The target was a putative XRE-family transcriptional regulator from Parvibaculum lavamentivorans.

Target sequence: MQEGNGKSLIEAVRARKRELGISQLSLAKRLGVSQGHLSKVLSKKALVSDKINGRMLKFLERIEEGEHVTTDQLEQEILSALRESPTFRTLVISALEMHKKA

Starting minibinder sequence: SRALRKFTVGVAVLLAMMTKEPEVREKLLKIARKALAMGEGFTAESGRKLLKELAEAVEKVKDEKERELLRQVLEKAEKLHEEIEEREEAEAAS

The two are predicted to dock like this:
Amino acid sequence: MQEGNGKSLIEAVRARKRELGISQLSLAKRLGVSQGHLSKVLSKKALVSDKINGRMLKFLERIEEGEHVTTDQLEQEILSALRESPTFRTLVISALEMHKKA
Amino acid sequence: SRALRKFTVGVAVLLAMMTKEPEVREKLLKIARKALAMGEGFTAESGRKLLKELAEAVEKVKDEKERELLRQVLEKAEKLHEEIEEREEAEAAS
């Protein structure tokens, strides 16, 4: 029961890490373990504490939340980018100039 | 990198707002959602990969004039992304 459940969770984490291109370093930081320990966890050579198990579940939940962000929320993200990123503001200005010449 | 993620999400949404083609718009918005889903795990490599996915989506635009416009915007975005990467590398080295 514990082994089968942990095996399914680990496989889900591996799949999402691969799909999103999340580095081993980044995932290790999220789970609160060293990269070496993470390697053992992902290869099922180390036991998964309740704390690490919970962090893996939270990781998957946050991914699901991001994937279901509404269009309205995405519109708020572009406004946030305009406010917070001078580099993005430069891009928008350039895009407007390109559009005018088109 | 919060800065790279913010920029990349912005680029994806901007391109989605610029296209008249619903199928391409949905592909671009899906990439924006993917960037958001990465959260704190967003790296320079993540950003470069997603910009490549955006380029692939832009190539699906059927209207030649629109496709060329979006290509130009994305080319600029790629250069600006590199500038953010270089800035962050310089800050980390100091």

No experimental measurements were used; all structures and effects on binding are computational predictions.

## Mutant 1: G39W

The predicted effect of G39W was neutral relative to the starting design, which served as the initial reference. G39, in a loop of the binder, had only grazed the target's R30, whereas the tryptophan lay against the target's R62. An indole ring can be a good partner for an arginine side chain, but this pairing brought no net gain, and the substitution was not kept.

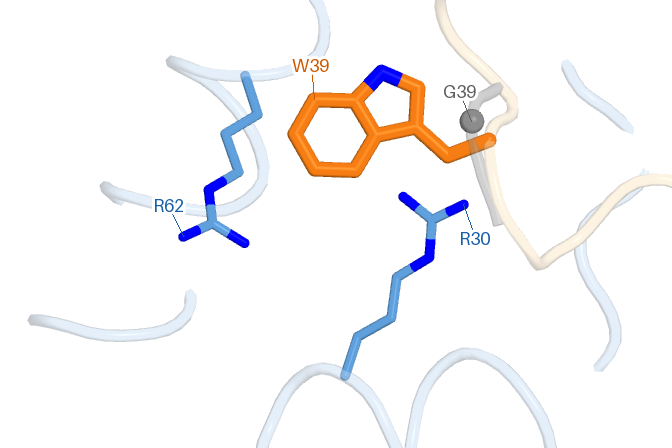
G39W beside target residues R30 and R62, with the old side chain in gray, the new one in orange and the target's residues in blue. Here and below, any dashes link polar atoms that lie close in one sampled model; the text counts only contacts that most of the models share.

## Mutant 2: F7R+R33K+L36M

For F7R+R33K+L36M the predicted effect was strongly negative, and the reference stood. In the reference, F7 on the binder's first helix rested against the target's T87, F88 and L91. On the second helix, R33 lay along the target's E67 and L74 and hydrogen-bonded to the backbone of its V69, while L36 met the target's V69 and E77.

The mutant could not be placed reliably on the target, so its contacts were unknown. Putting a charge against a largely nonpolar patch at position 7 was a plausible cause, but lysine's shorter reach and methionine's greater flexibility could also have contributed.

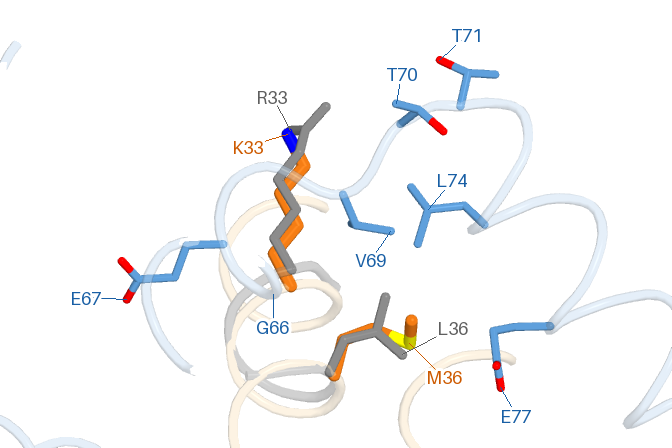
R33K and L36M with the surrounding target residues, including E67, V69, L74 and E77.

## Mutant 3: I84L

I84L had a neutral predicted effect and was set aside. The isoleucine, on the binder's fourth helix, touched the target's T87. Leucine has the same volume but branches farther from the backbone, and it made only glancing contact with that threonine, while the binder's R87 gained a hydrogen bond to it. Close packing at position 84 appeared to be dispensable.

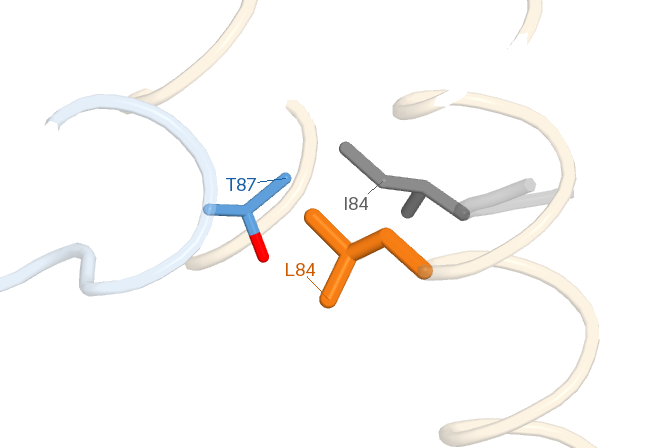
I84L next to the target's T87.

## Mutant 4: G41L

With G41L the predicted effect was positive, and this mutant became the reference. The glycine, in the loop after the binder's second helix, had scarcely reached the target's S26 and R30. Leucine made full contact with both and extended to the target's I22 and F59. Smaller adjustments occurred elsewhere, including a new contact between the binder's L14 and the target's I78.

The likely explanation was that a side chain now covered nonpolar surface that glycine had left bare. Isoleucine, phenylalanine and the aliphatic stem of an arginine are all natural neighbors for leucine. The comparison with G39W suggested that the surface reached mattered more than the bulk added to the loop.

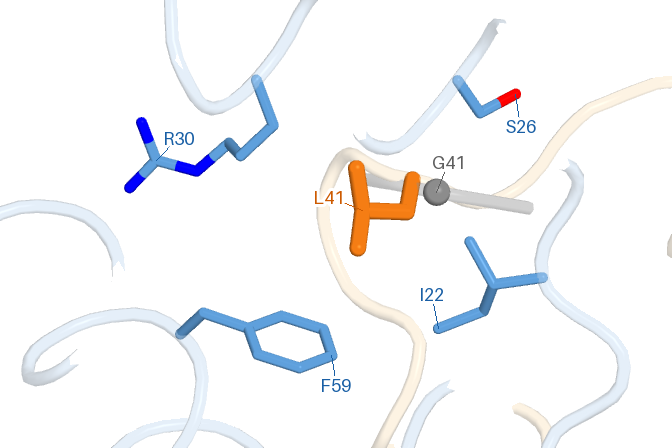
G41L among the target's I22, S26, R30 and F59.

## Mutant 5: V13Y

The predicted effect of V13Y was negligible, leaving the G41L design as the reference. On the binder's first helix, the tyrosine met the same target residues as the valine, L74 and I78. Elsewhere the binder's K34 gained a salt bridge to the target's E19, but its K6 lost one to the target's E77. The nonpolar surface evidently had room for an aromatic ring, although gains and losses seemed to cancel.

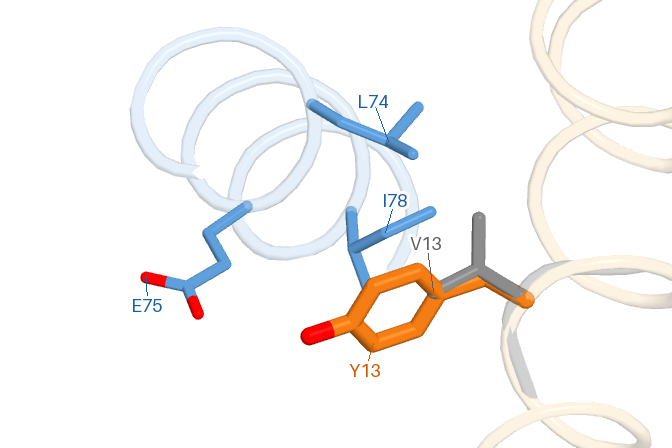
V13Y beside the target's L74, E75 and I78.

## Mutant 6: Q72R

Q72R was neutral in its predicted effect and was not adopted at this point. Glutamine and arginine alike leaned on the target's M98 from the binder's fourth helix. Both can offer methylene groups to a methionine, and the added positive charge found no salt-bridge partner on the target.

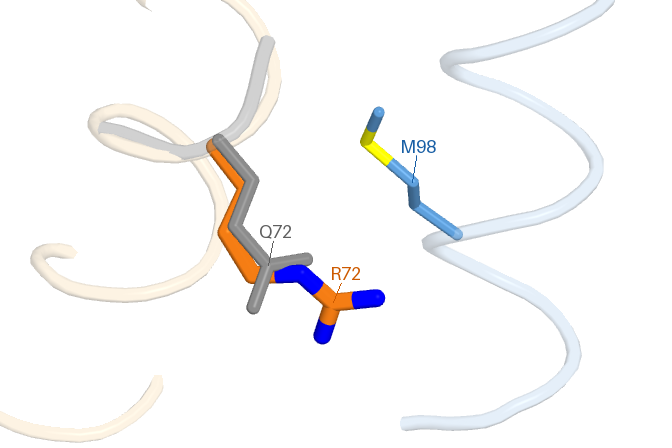
Q72R next to the target's M98.

## Mutant 7: L14D+E40K

The pair L14D+E40K had a negative predicted effect and was discarded. L14, on the binder's first helix, had nestled among the target's I78, F88 and L91, whereas aspartate only brushed the target's L91 and A95. In the binder's loop, E40 had been in marginal contact with the target's R30, and the lysine made no lasting contact. The binder also shifted on the target, and its V13 came away from the target's L74.

A short carboxylate is a poor substitute for leucine among hydrophobic side chains, since it fills less space and is costly to remove from water. That was the more obvious liability, but the charge reversal near the target's R30 may have added to it.

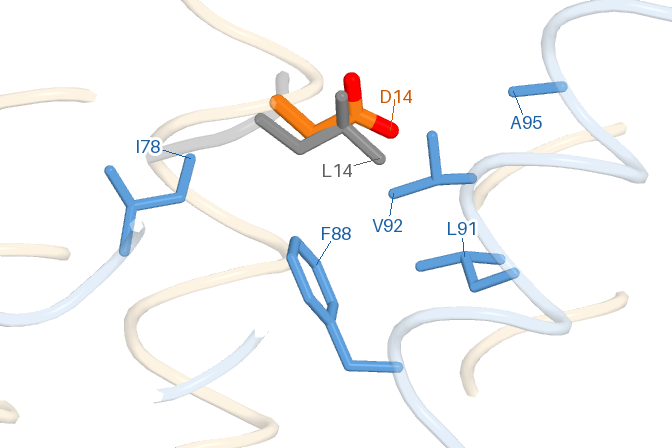
L14D facing the target's I78, F88, L91, V92 and A95.

## Mutant 8: K6R+K60E+Q72E

Together, K6R+K60E+Q72E produced a neutral predicted effect, so the reference was unchanged. K6, on the binder's first helix, had formed salt bridges with the target's E77 and E84 and a hydrogen bond with its S80. Arginine retained the bridge to E84 and a contact with the target's A81, but gave up the links to E77 and S80.

Position 60, on the binder's third helix, had no stable contact with the target as either residue, and the binder's E72 touched the target's M98 as glutamine had. The full polar network around K6 did not seem to be required.

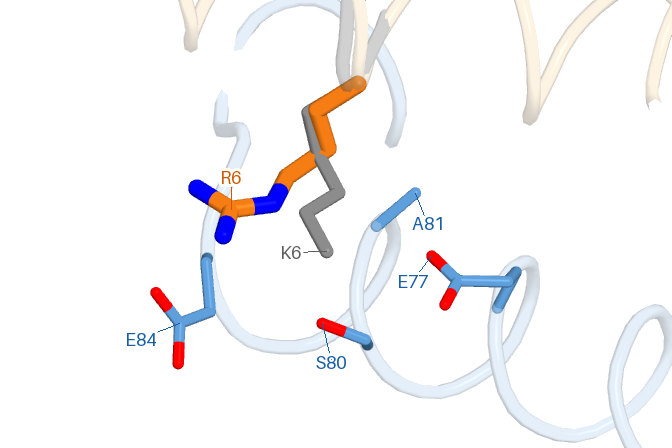
K6R with the target's E77, S80, A81 and E84.

## Mutant 9: A77K

The single substitution A77K had a strongly negative predicted effect and was dropped. The alanine, on the binder's fourth helix, sat against the target's L91, and the lysine still touched that residue. More distant contacts suffered: the binder's K6 lost its salt bridge to the target's E77, and its L14 parted from the target's I78.

The target's L91 was also a partner of the binder's F7, V11, L14 and L80, so position 77 belonged to a closely packed hydrophobic cluster. A long, charged side chain probably crowded that cluster and was poorly solvated within it.

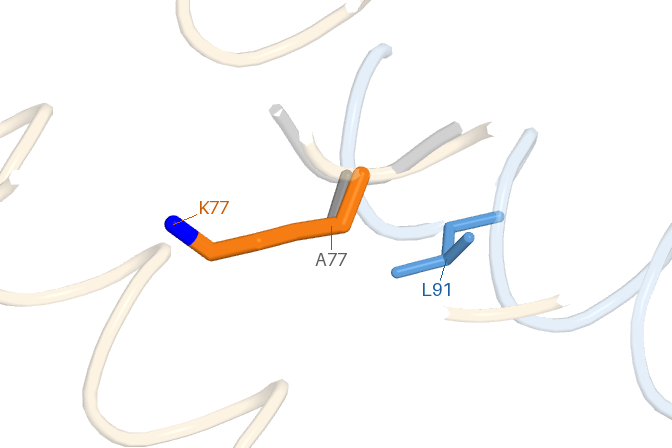
A77K against the target's L91.

## Mutant 10: V9H+V73W

For V9H+V73W, the predicted effect was strongly negative, and neither substitution was retained. On the binder's first helix, V9 had touched the target's E77; histidine kept that contact, reached the target's L74 and hydrogen-bonded to its backbone. On the fourth helix, V73 had met the target's L91 and A95. Tryptophan spread farther, to the target's S94 and M98, and hydrogen-bonded to the backbone of L91.

These local gains did not explain the result. The binder's K6 did lose its salt bridge to the target's E84 and its packing with S80 and A81, suggesting that one or both larger rings had disturbed the fit between the helices.

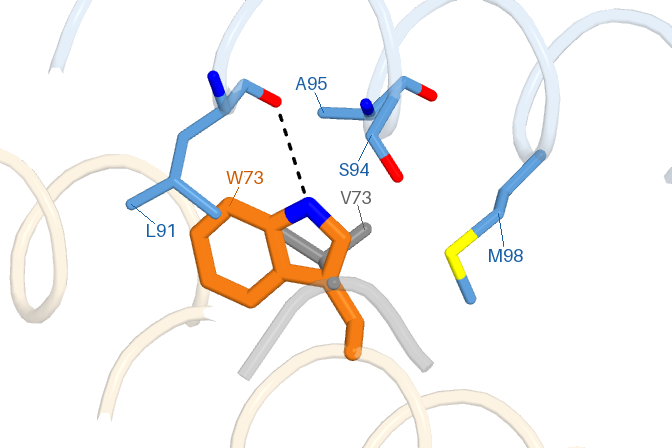
V73W alongside the target's L91, S94, A95 and M98.

## Mutant 11: F7Y+L41D+A77L

The predicted effect of F7Y+L41D+A77L was strongly negative, and the reference remained in place. Tyrosine at binder position 7 stayed with the target's F88 and hydrogen-bonded to its S85, but lost phenylalanine's contacts with the target's T87 and L91. Aspartate at loop position 41 formed a hydrogen bond to the target's S26 and a salt bridge to its R30, while abandoning I22 and F59. Leucine at binder position 77, though larger than alanine, hardly met the target's L91.

The substitutions could not be judged separately. Taken together, they exchanged hydrophobic packing for polar bonds, which probably failed to compensate because such bonds must compete with water.

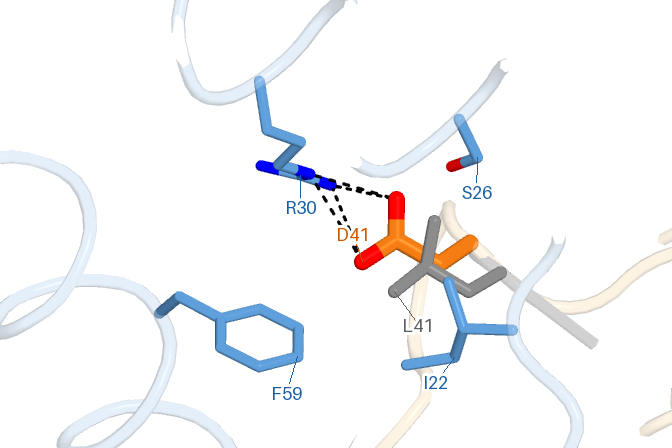
L41D with the target's I22, S26, R30 and F59.

## Mutant 12: K76F

K76F gave a neutral predicted effect and did not replace the reference. The lysine, on the binder's fourth helix, had lain across the target's L91 and S94. Phenylalanine kept these contacts and added the target's T90, but the binder's L80 lost touch with that same threonine. The ring may simply have taken over surface that was already covered.

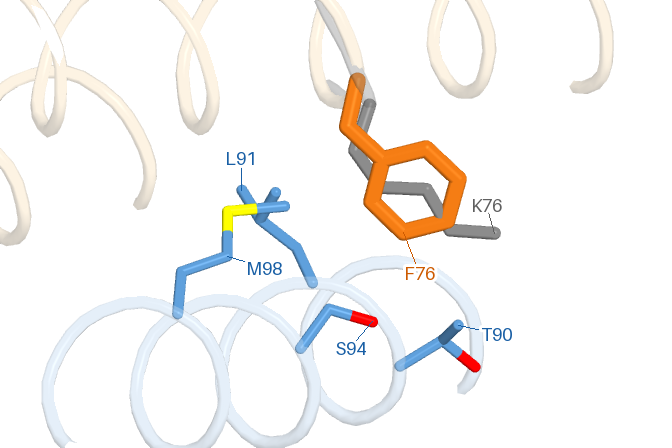
K76F beside the target's T90, L91, S94 and M98.

## Mutant 13: Q72E

On its own, Q72E had a neutral predicted effect and was not kept. Glutamate preserved the contact with the target's M98, although the binder's L14 and M17 drew away from the target's I78. Since arginine had also been tolerated, binder position 72 appeared indifferent to the sign of its charge.

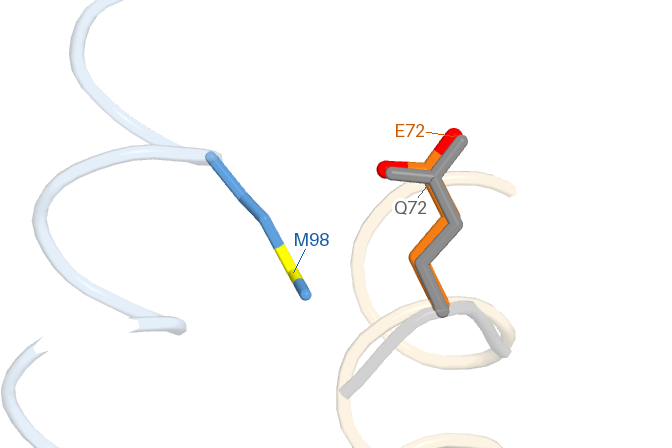
Q72E next to the target's M98.

## Mutant 14: I84L

Tested again, now in the G41L background, I84L was once more neutral in predicted effect and was left out. The contact with the target's T87 loosened as before, this time with no other changes. The repeat supported the view that binder position 84 was peripheral.

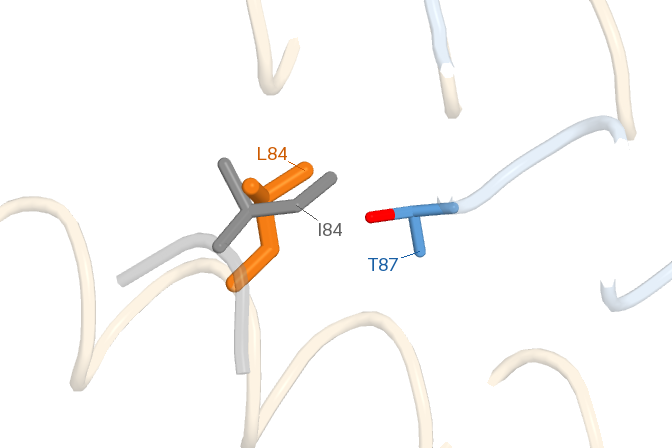
I84L near the target's T87.

## Mutant 15: K6L+Q72G

The predicted effect of K6L+Q72G was neutral, and the reference stayed the same. Leucine at binder position 6 lay against the target's S80, A81 and E84, but could form neither lysine's salt bridges nor its hydrogen bond. Glycine at position 72 left almost no contact with the target's M98. That so much could be removed without a net penalty suggested that these polar side chains contributed little, or that leucine's packing made up the difference.

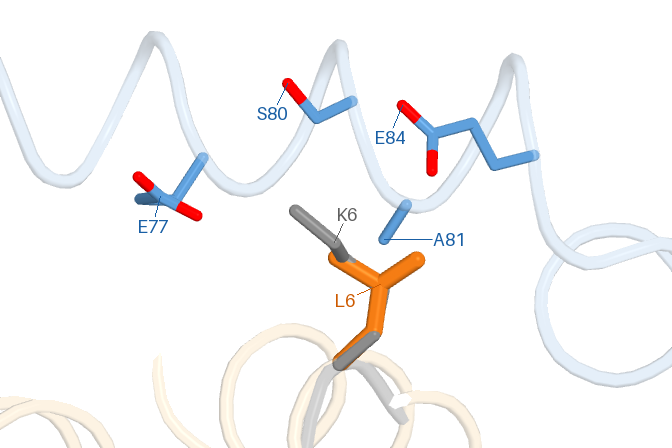
K6L with the target's E77, S80, A81 and E84.

## Mutant 16: V13Y+M38I+K76F

The combination V13Y+M38I+K76F had a positive predicted effect and became the new reference. The binder's Y13 kept valine's contacts with the target's L74 and I78 and also reached E75. Isoleucine at position 38, on the binder's second helix, met the target's L20 as methionine had. The binder's F76 extended beyond lysine's partners, L91 and S94, to the target's T90 and M98. In addition, the binder's L14 and M18 gained contacts with the target's V92 and A95, respectively, while its K6 lost the salt bridge to the target's E77.

Broader nonpolar coverage was a reasonable explanation. However, V13Y and K76F had each been neutral alone, and M38I was never tested separately, so the gain could have come from the isoleucine or from cooperation among the substitutions.

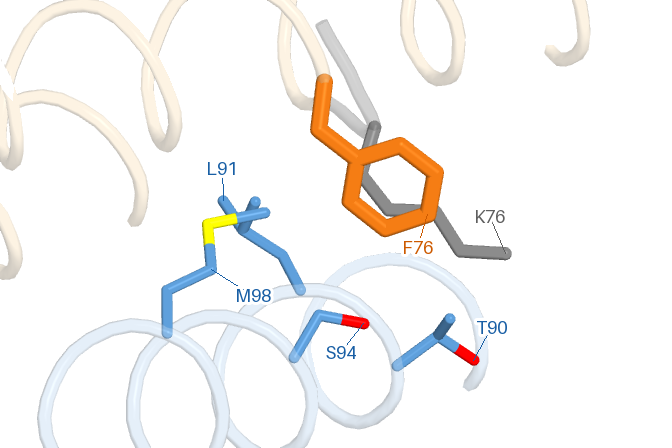
K76F against the target's T90, L91, S94 and M98.

## Mutant 17: G10N+M17Y+L41G

With G10N+M17Y+L41G, the predicted effect was strongly negative, and the previous reference was retained. On the binder's first helix, G10 had only skirted the target's I78 and F88, whereas asparagine pressed against its A81 and F88. M17 had lacked a persistent contact, but the tyrosine met the target's L74, E75 and I78 and hydrogen-bonded to E75. Returning binder position 41 to glycine erased the contacts with the target's I22, S26, R30 and F59.

The binder settled into a different position, losing the salt bridge between its R2 and the target's E84. Removal of L41 probably contributed, given the earlier benefit of installing it, although crowding by the larger residues on the first helix could not be excluded.

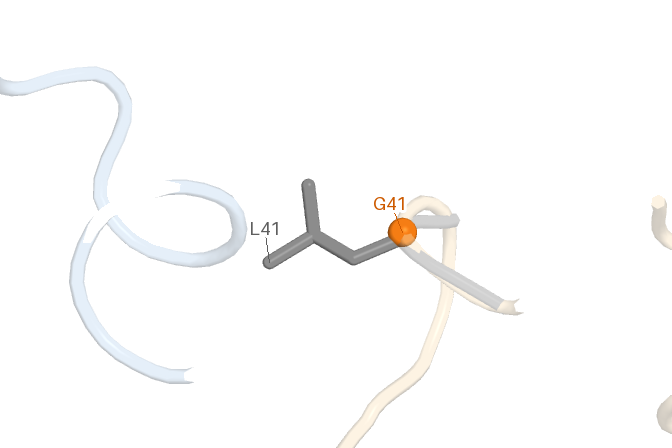
L41G, with the old binder laid onto the new pose and no target residue close enough to be drawn.

## Mutant 18: V11A+Q72R

For V11A+Q72R the predicted effect was positive, and both substitutions were carried forward. V11, on the binder's first helix, had rested on the target's L91, whereas alanine only lightly touched the target's F88 and L91. Arginine at binder position 72 restored a contact with the target's M98 that had become marginal for glutamine. The binder's E40 lost a salt bridge to the target's R30, and its A32 lost contact with the target's L74.

The contacts offered no clear explanation. A smaller residue at position 11 may have eased packing around the target's L91, but Q72R had been tested alone only on an earlier reference, so neither substitution could take the credit.

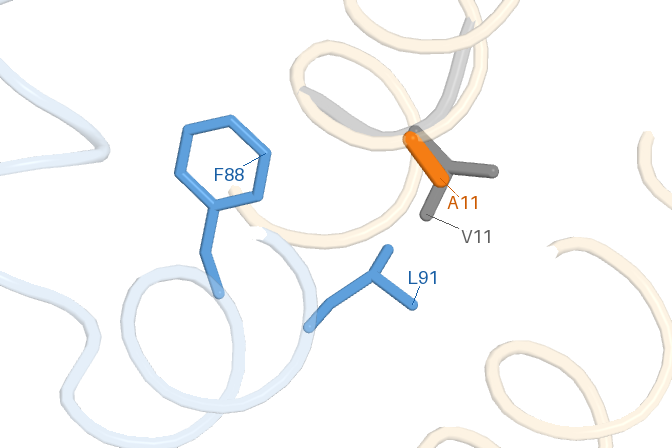
V11A facing the target's F88 and L91.

## The final design and the target's preferences

Mutant 18 was the best design overall, carrying V11A+V13Y+M38I+G41L+Q72R+K76F. Its interface was modelled with confidence, and the predicted effect relative to the starting design was strongly positive.

Final minibinder sequence: SRALRKFTVGAAYLLAMMTKEPEVREKLLKIARKALAIGELFTAESGRKLLKELAEAVEKVKDEKERELLRRVLEFAEKLHEEIEEREEAEAAS

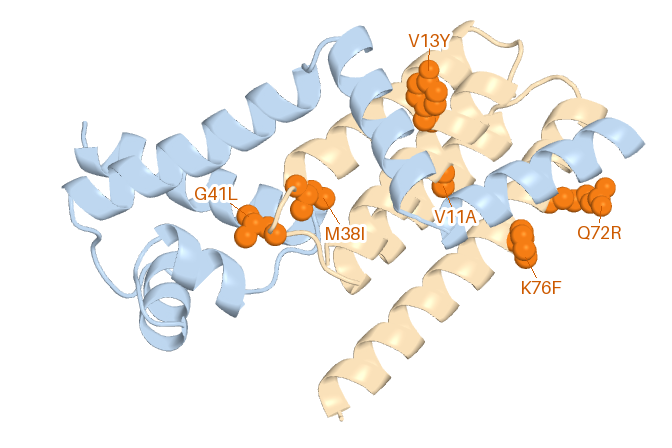
The final complex, with the target in pale blue, the binder in pale orange and the side chains that differ from the start as orange spheres.

The predictions favored close nonpolar packing around the target's L91 and its neighbors T87, F88, T90, V92 and A95. The binder supplied this with F7, L14 and M18 on its first helix and V73, F76, A77 and L80 on its fourth. Size mattered alongside hydrophobicity: the best design had alanine at positions 11 and 77, while aromatic rings were accommodated at 13, against the target's L74 and I78, and at 76.

A separate patch, the target's I22, S26, R30 and F59, was best served by leucine at binder position 41, the only substitution with a positive predicted effect on its own. Nearby, the binder's I38 covered the target's L20. The binder's R33 and L36 engaged the surface around the target's V69, although their individual importance was not established. Binder positions 6, 72 and 84 tolerated the alternatives tried.

The predictions most clearly disfavored lysine at binder position 77. Combined substitutions also argued, less conclusively, against charge at 7, 14 or 41, against removing the leucine at 41, and against enlarging 9, 10 or 73. New hydrogen bonds and salt bridges did not rescue mutants that gave up hydrophobic packing.